# Building a minibinder against an asparagine-rich surface

Asparagine sets the character of this site: four of them crowd one stretch of the target, a UPF0033 domain-containing protein from Methylophilus (the sequence may be one domain of it). Asparagine is polar but uncharged, and its side chain can form hydrogen bonds. The binder is a 68-residue, mostly helical minibinder.

Target sequence: MHTNIDIELDLTGLDSPLPMLKTKELLDSLSSGQVVLVKTTAAGSEQNIRNLINNHPVTLLSLHKQDGVFNFLIEKDAAL

Starting binder sequence: SPEDRTYTADQMYEIVAPELPKEQIEDFRAYIEIVRAEGEVSYKELLGVIAGFMPPAQYRRVKALVDA

Co-folded model of the target and the binder:
Amino acid sequence: MHTNIDIELDLTGLDSPLPMLKTKELLDSLSSGQVVLVKTTAAGSEQNIRNLINNHPVTLLSLHKQDGVFNFLIEKDAAL
Amino acid sequence: SPEDRTYTADQMYEIVAPELPKEQIEDFRAYIEIVRAEGEVSYKELLGVIAGFMPPAQYRRVKALVDA
């Protein structure tokens, strides 16, 4: 099963609030239907990024945590 | 028009603090010091950033205040 990932953003090792700020910049730059993978390790970044997703025209396709790394798969919603 | 406004670090703090979840205060203060060093931020940047610090209900209340 494969989802095409257009952009990968590795934010591991960065302290809060940097992962949230950099994710916001990326989400603002996306075109409709683009899919991004965002990787973070900062403990607070899950909540910050969930807030971003809930407040932006994007959809969280999956969230997986493995070996201390949060992996957010996010899609920019289609324009109507 | 609200979209043409800019905000200093102190203005952002005063607008956001009443709705800011308690657990986000430290991270928001860290962001505010970045803004203080850089000057002012736009209306669009203010709304975009607070979207990471609060859930939708609080976000909408802050947006309504800024838009008024």

The four asparagines are the target's N48, N51, N54 and N55. Beside them lies a greasy patch made by the target's P17, M20 and L21, with K24 as a nearby positive charge and H56 at the far end of the asparagine run.

The starting binder meets this surface with three helices. From helix 2, Q24 hydrogen-bonds to N48 and Y31 lies against P17 and L21. On helix 3, the backbone of A51 bonds to L52 and N55, and the backbone of G52 to N48 and N51, while V49 and F53 touch L21 and M20. The backbone of M54, in the loop that follows, also bonds to N55. On helix 4, P56 rests on N54 and Y59 on N55.

All structures here are modelled, and whether an edit strengthens, weakens or preserves binding is computed too, not measured. Each step makes one edit to the best design so far.

## The loop before helix 4 and the middle of helix 2

The first step is P55L, in the loop between helices 3 and 4. It gives a predicted loss, so the starting design stays in place. P55 only grazes the target's N51 and N55. The leucine has no confidently modelled placement, so its contacts cannot be compared. One possible reason is that leucine is more flexible than proline and holds the loop less firmly.

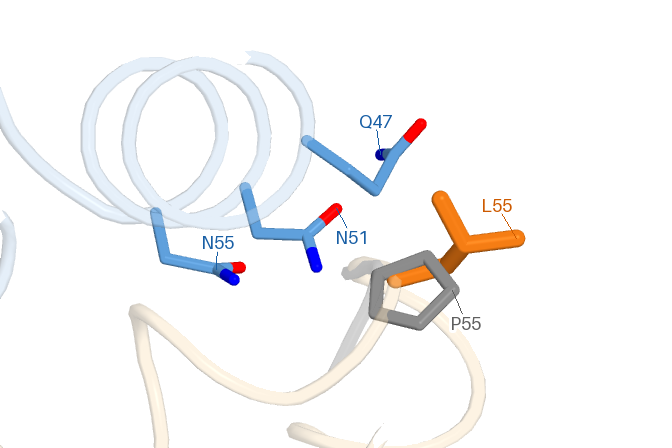
Close-up of P55L, with the old side chain in gray, the new one in orange and the target's Q47, N51 and N55 in blue. These views use one predicted model apiece and draw its polar contacts as dashes; a bond that most other predictions lack is treated as absent in the text.

The next step is V35L, on helix 2. Its predicted binding is level with that of the best design so far, and the edit is not carried forward. Neither valine nor leucine makes a lasting contact with the target. Both are greasy side chains of similar size, which probably explains why so little changes.

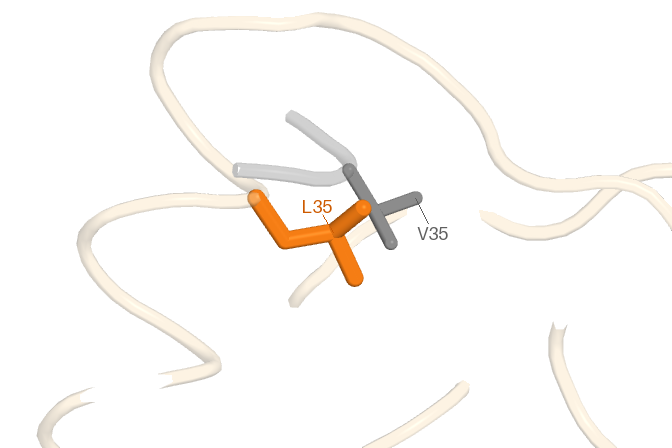
Close-up of V35L, where no target residue is close enough to be drawn.

## The asparagine run and the proline patch

A51N places a larger, polar side chain on helix 3, where the binder comes close to the target's L52 and N55. The edit is inferior by the score, a plain predicted loss, and is dropped. The backbone bonds to L52 and N55 survive, and the new side chain also reaches H56. Elsewhere, however, V49 loses L21 and Y59 loses N55. The extra bulk may shift the helix slightly, costing more than the touch on H56 returns.

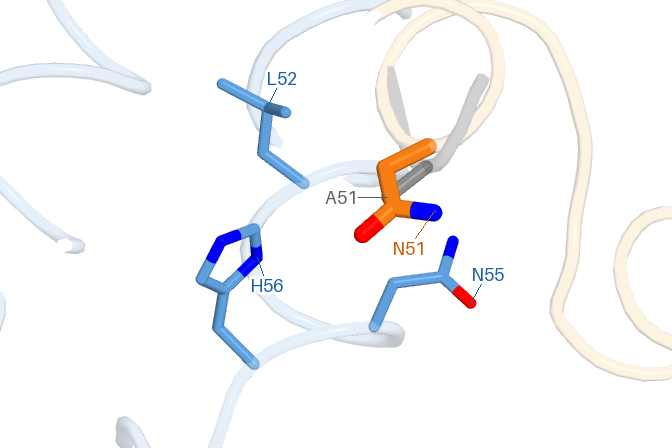
Close-up of A51N in the starting design, with the target's L52, N55 and H56.

Y31H swaps one aromatic ring for a smaller, more polar one on helix 2. Prediction puts it level with the best design so far, which stays unchanged. Tyrosine covers both P17 and L21 of the target, whereas histidine keeps only P17. The binder's I34 now touches P17 as well, while V49 gives up L21. The retained ring and the contact from I34 may together offset what is lost.

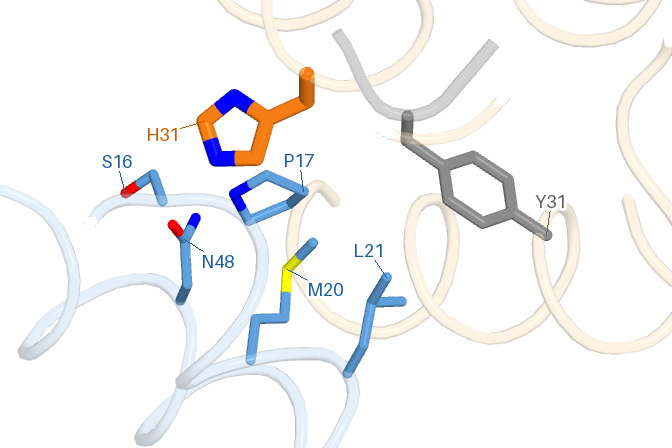
Close-up of Y31H, with the target's S16, P17, M20, L21 and N48.

Y59F removes a single hydroxyl group from a ring on helix 4. The computed result is no real change, and tyrosine stays. Before and after, the ring lies against the target's N55. The hydroxyl makes no listed bond to the target, so its removal would be expected to matter little.

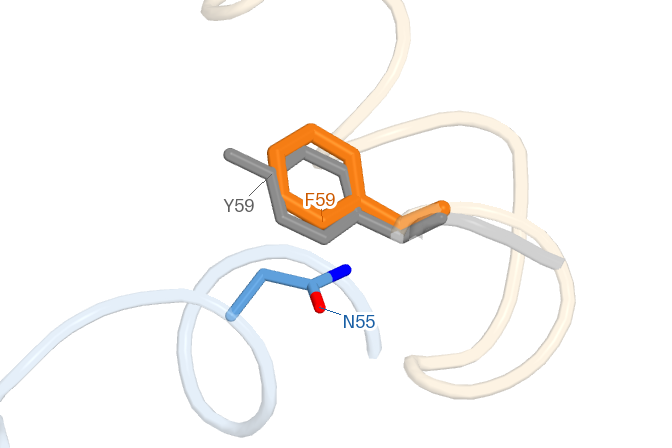
Close-up of Y59F, with the target's N55.

## Helix 2, out of the target's reach

F28L replaces an aromatic side chain with a smaller greasy one on helix 2. It brings a predicted gain and becomes the best design so far. Position 28 has no lasting contact with the target in either form, so any benefit must be indirect. Around it, the binder's E45 forms a salt bridge with the target's K24, and the backbone of F53 bonds to N51. In exchange, Q24 loses its hydrogen bond to N48 and V49 its contact with L21. A smaller side chain may let the helices settle differently, but the contacts do not prove it.

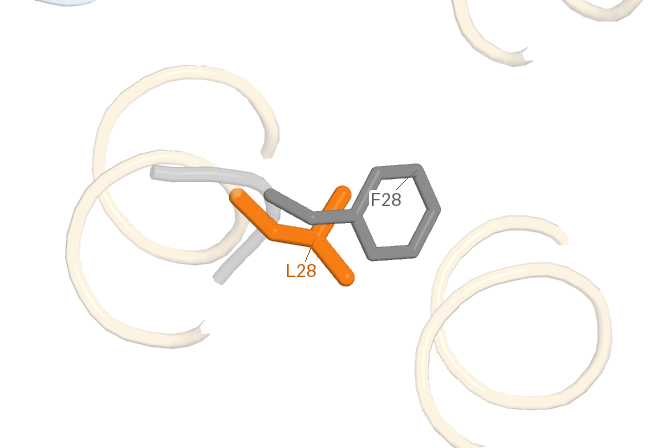
Close-up of F28L, where no target residue is close enough to be drawn.

## Helix 3 against L52 and the asparagines

A51N returns, now in the design that carries L28. This time the predicted loss is large, and alanine stays. The new side chain hydrogen-bonds to the target's H56 and touches L52 and N55, and the backbone bond to N55 remains. The backbone bond with L52 disappears, though, as do the E45 salt bridge to K24 and the F53 backbone bond to N51. One new side-chain bond apparently does not repay those losses.

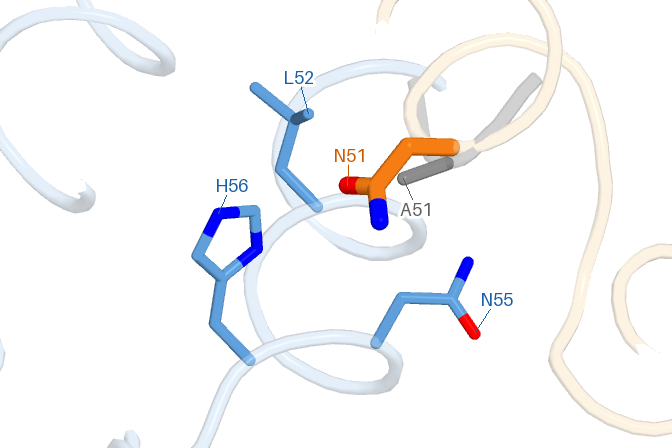
Close-up of A51N in the design carrying L28, with the target's L52, N55 and H56.

A51P tries a rigid residue at the same position. It too scores as a predicted loss, plain rather than large, and is set aside. Proline still touches the target's N55, but both backbone bonds made by A51 are gone. Proline lacks the backbone N–H that other residues have, which may be part of the reason. Nearby contacts reshuffle: Q24 regains N48, V49 regains L21 and F53 reaches P17, while Y31 loses P17, E45 loses K24 and G52 loses its bond to N51.

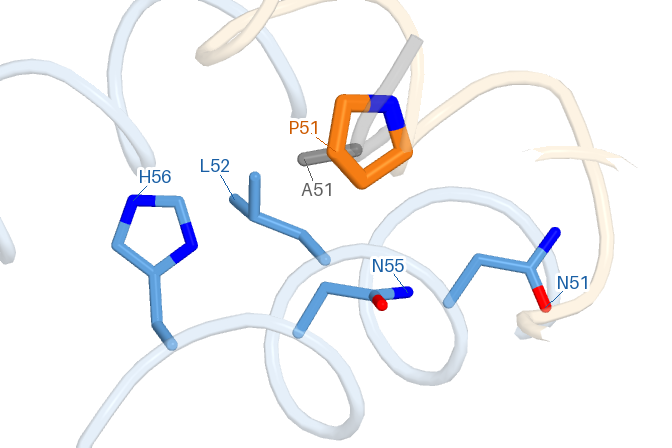
Close-up of A51P, with the target's N51, L52, N55 and H56.

G52H gives a bulky ring to a helix 3 position that has no side chain at all. The outcome is a large predicted loss, and glycine remains. Through its backbone, G52 bonds to the target's N48 and N51. The model finds no confident placement for the histidine, so the fate of those bonds is unclear. A ring this large and polar may simply fit poorly so close to the target.

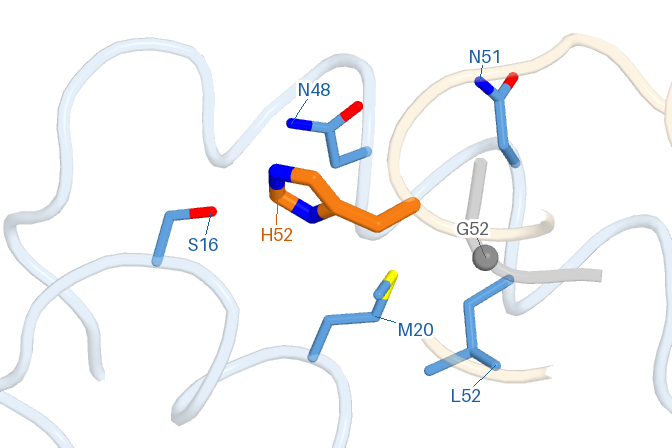
Close-up of G52H, with the target's S16, M20, N48, N51 and L52.

## Helix 4 beside N54

P56T exchanges a greasy, rigid residue on helix 4 for a small polar one. It is far inferior by the score, so proline is kept. P56 rests against the target's N54. Threonine leaves N54 and hydrogen-bonds to N55 instead, and the F53 backbone bond to N51 is lost along the way. The new bond seems a poor trade for the proline's contact, although the contacts alone hardly account for so large a drop.

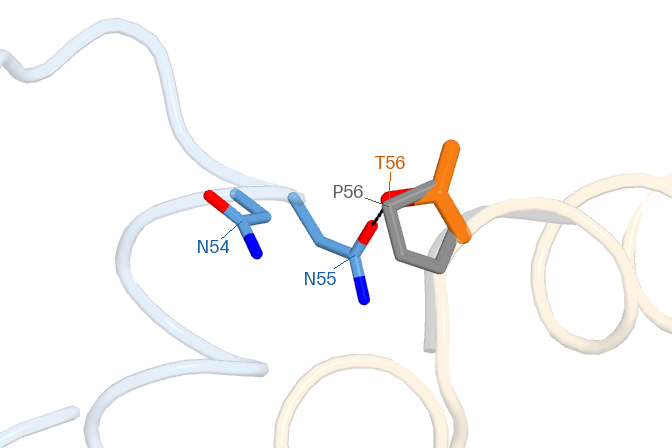
Close-up of P56T, with the target's N54 and N55.

## Helix 2 over the greasy patch

Y31E puts a negative charge where the tyrosine ring lies over the target's P17 and L21. A large predicted loss follows, and the edit is rejected. Glutamate still touches P17 but not L21, and the binder's E45 loses its salt bridge with K24. A charged side chain is a weak substitute for an aromatic ring on a greasy surface, which probably contributes.

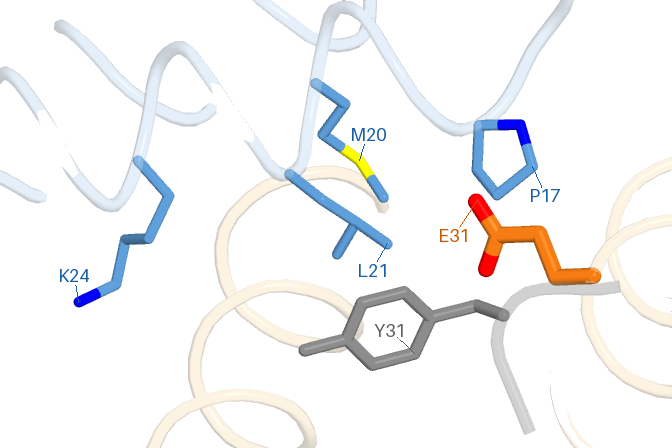
Close-up of Y31E, with the target's P17, M20, L21 and K24.

Q24H changes the helix 2 residue nearest the target's N48. Again the predicted loss is large, and glutamine stays. In the best design so far, Q24 has only a slight contact with N48, and histidine has no lasting one. The E45 salt bridge to K24 also vanishes. Histidine's ring is a different shape from glutamine's slim amide chain, but these small changes do not fully explain the size of the drop.

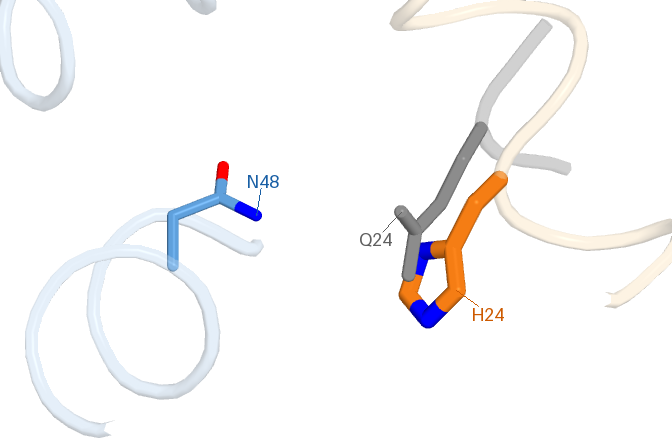
Close-up of Q24H, with the target's N48.

Y31N offers a small, uncharged polar side chain in place of the tyrosine. This is another large predicted loss, and tyrosine is retained. Asparagine keeps P17 and loses L21, much as glutamate does. Further contacts go as well: A30 with P17, E45 with K24, and the side chain of A51 with N55. With no charge added here, the missing ring is the likelier shared problem.

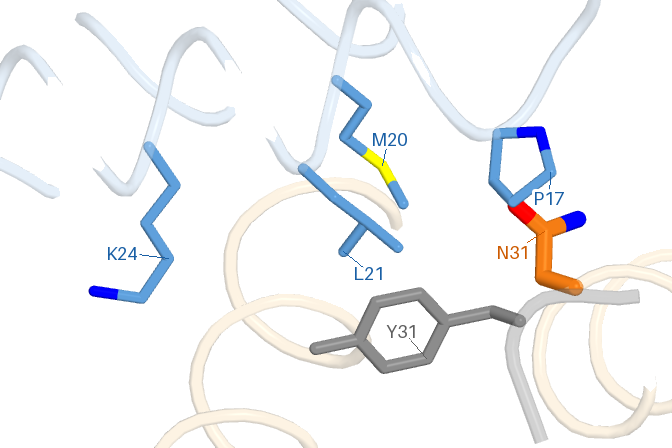
Close-up of Y31N, with the target's P17, M20, L21 and K24.

## Helix 3, from its edge to its center

I50M replaces a branched greasy side chain with a longer, more flexible one on helix 3. It is superior by the score, a plain predicted gain, and is carried forward. Isoleucine makes only a slight contact with the target's N55, and methionine makes no lasting one. No other contact changes, so the interface does not explain the improvement. An adjustment inside the binder is possible but not shown.

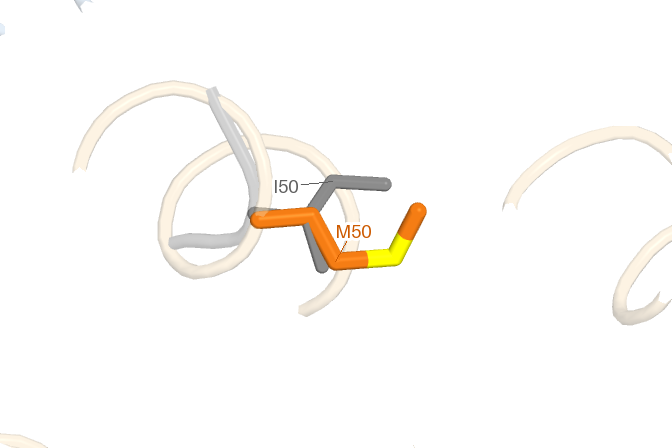
Close-up of I50M, where no target residue is close enough to be drawn.

G52V gives position 52 a compact, greasy side chain. The result is a predicted gain, and this becomes the best design so far. The backbone bonds to the target's N48 and N51 remain, and valine adds contacts with M20, N48 and L52. Q24 hydrogen-bonds to N48 again and D27 touches M20, while F53 loses its backbone bond to N51. Valine probably helps by covering greasy surface that glycine leaves bare.

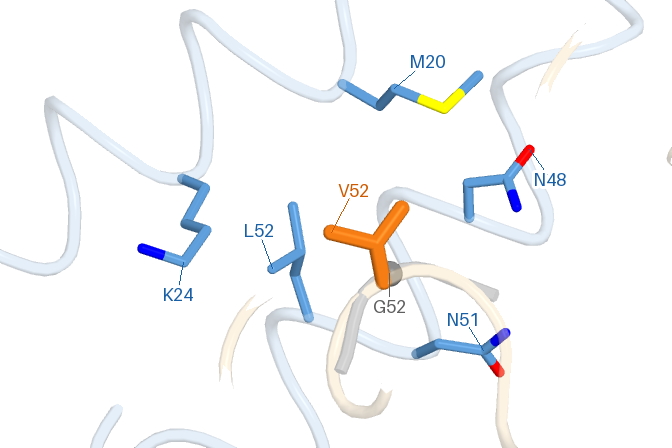
Close-up of G52V, with the target's M20, K24, N48, N51 and L52.

## The two ends of the contact surface

Q24R puts a longer, positively charged side chain opposite the target's N48. It brings a large predicted loss, and glutamine stays. Arginine keeps the hydrogen bond to N48, but the backbone of V52 loses its own bond to that residue. The added length and charge may disturb the neighboring fit, so holding on to one bond is not enough.

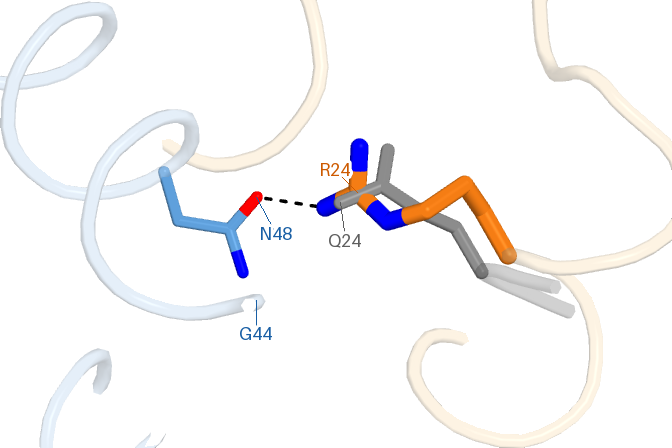
Close-up of Q24R, with the target's G44 and N48.

Y59F comes up once more, now alongside L28, M50 and V52. The prediction is again level, and tyrosine remains. Either ring rests on the target's N55, which agrees with the idea that the ring matters here and the hydroxyl does not.

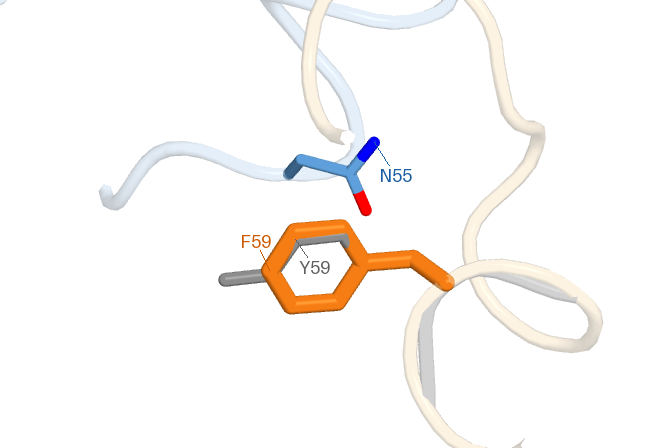
Close-up of Y59F in the design carrying L28, M50 and V52, with the target's N55.

## The finished interface

The overall best design carries three edits, F28L, I50M and G52V, and its predicted gain over the starting design is large.

Final binder sequence: SPEDRTYTADQMYEIVAPELPKEQIEDLRAYIEIVRAEGEVSYKELLGVMAVFMPPAQYRRVKALVDA

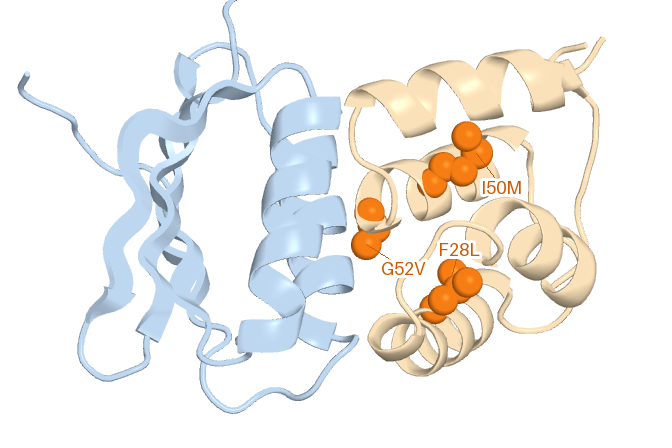
The whole final complex, with the target in pale blue, the binder in pale orange and the side chains that differ from the start as orange spheres.

## What this target wants from a binder

The predictions favor a binder that treats the asparagines and the greasy patch differently. Along the asparagines, much of the work falls to the binder's backbone: positions 51, 52 and 54 bond to the target's N48, N51, L52 and N55. Position 51 should stay a small alanine, since asparagine fails there twice and proline once. Position 52 favors compact, greasy valine over glycine, while histidine does badly.

Over P17, M20 and L21, position 31 favors an aromatic ring. Tyrosine is the safest choice. Histidine holds level, though only in the starting design, while glutamate and asparagine cost heavily in a later one. A30 and I34 support the ring at P17.

Position 24 favors glutamine. Arginine keeps the bond to N48 and still loses, so a single hydrogen bond is a poor guide on its own. On helix 4, P56 is better kept than changed to threonine, and position 59 accepts tyrosine or phenylalanine. P55 is best left alone too, though the reason is uncertain.

Two of the three gains, L28 and M50, come from positions without lasting target contacts, so residues behind the interface deserve testing, even when the cause stays unclear. The salt bridge from E45 to K24 calls for caution: it disappears in several losing designs, yet it is also absent from the final interface, so it does not look essential.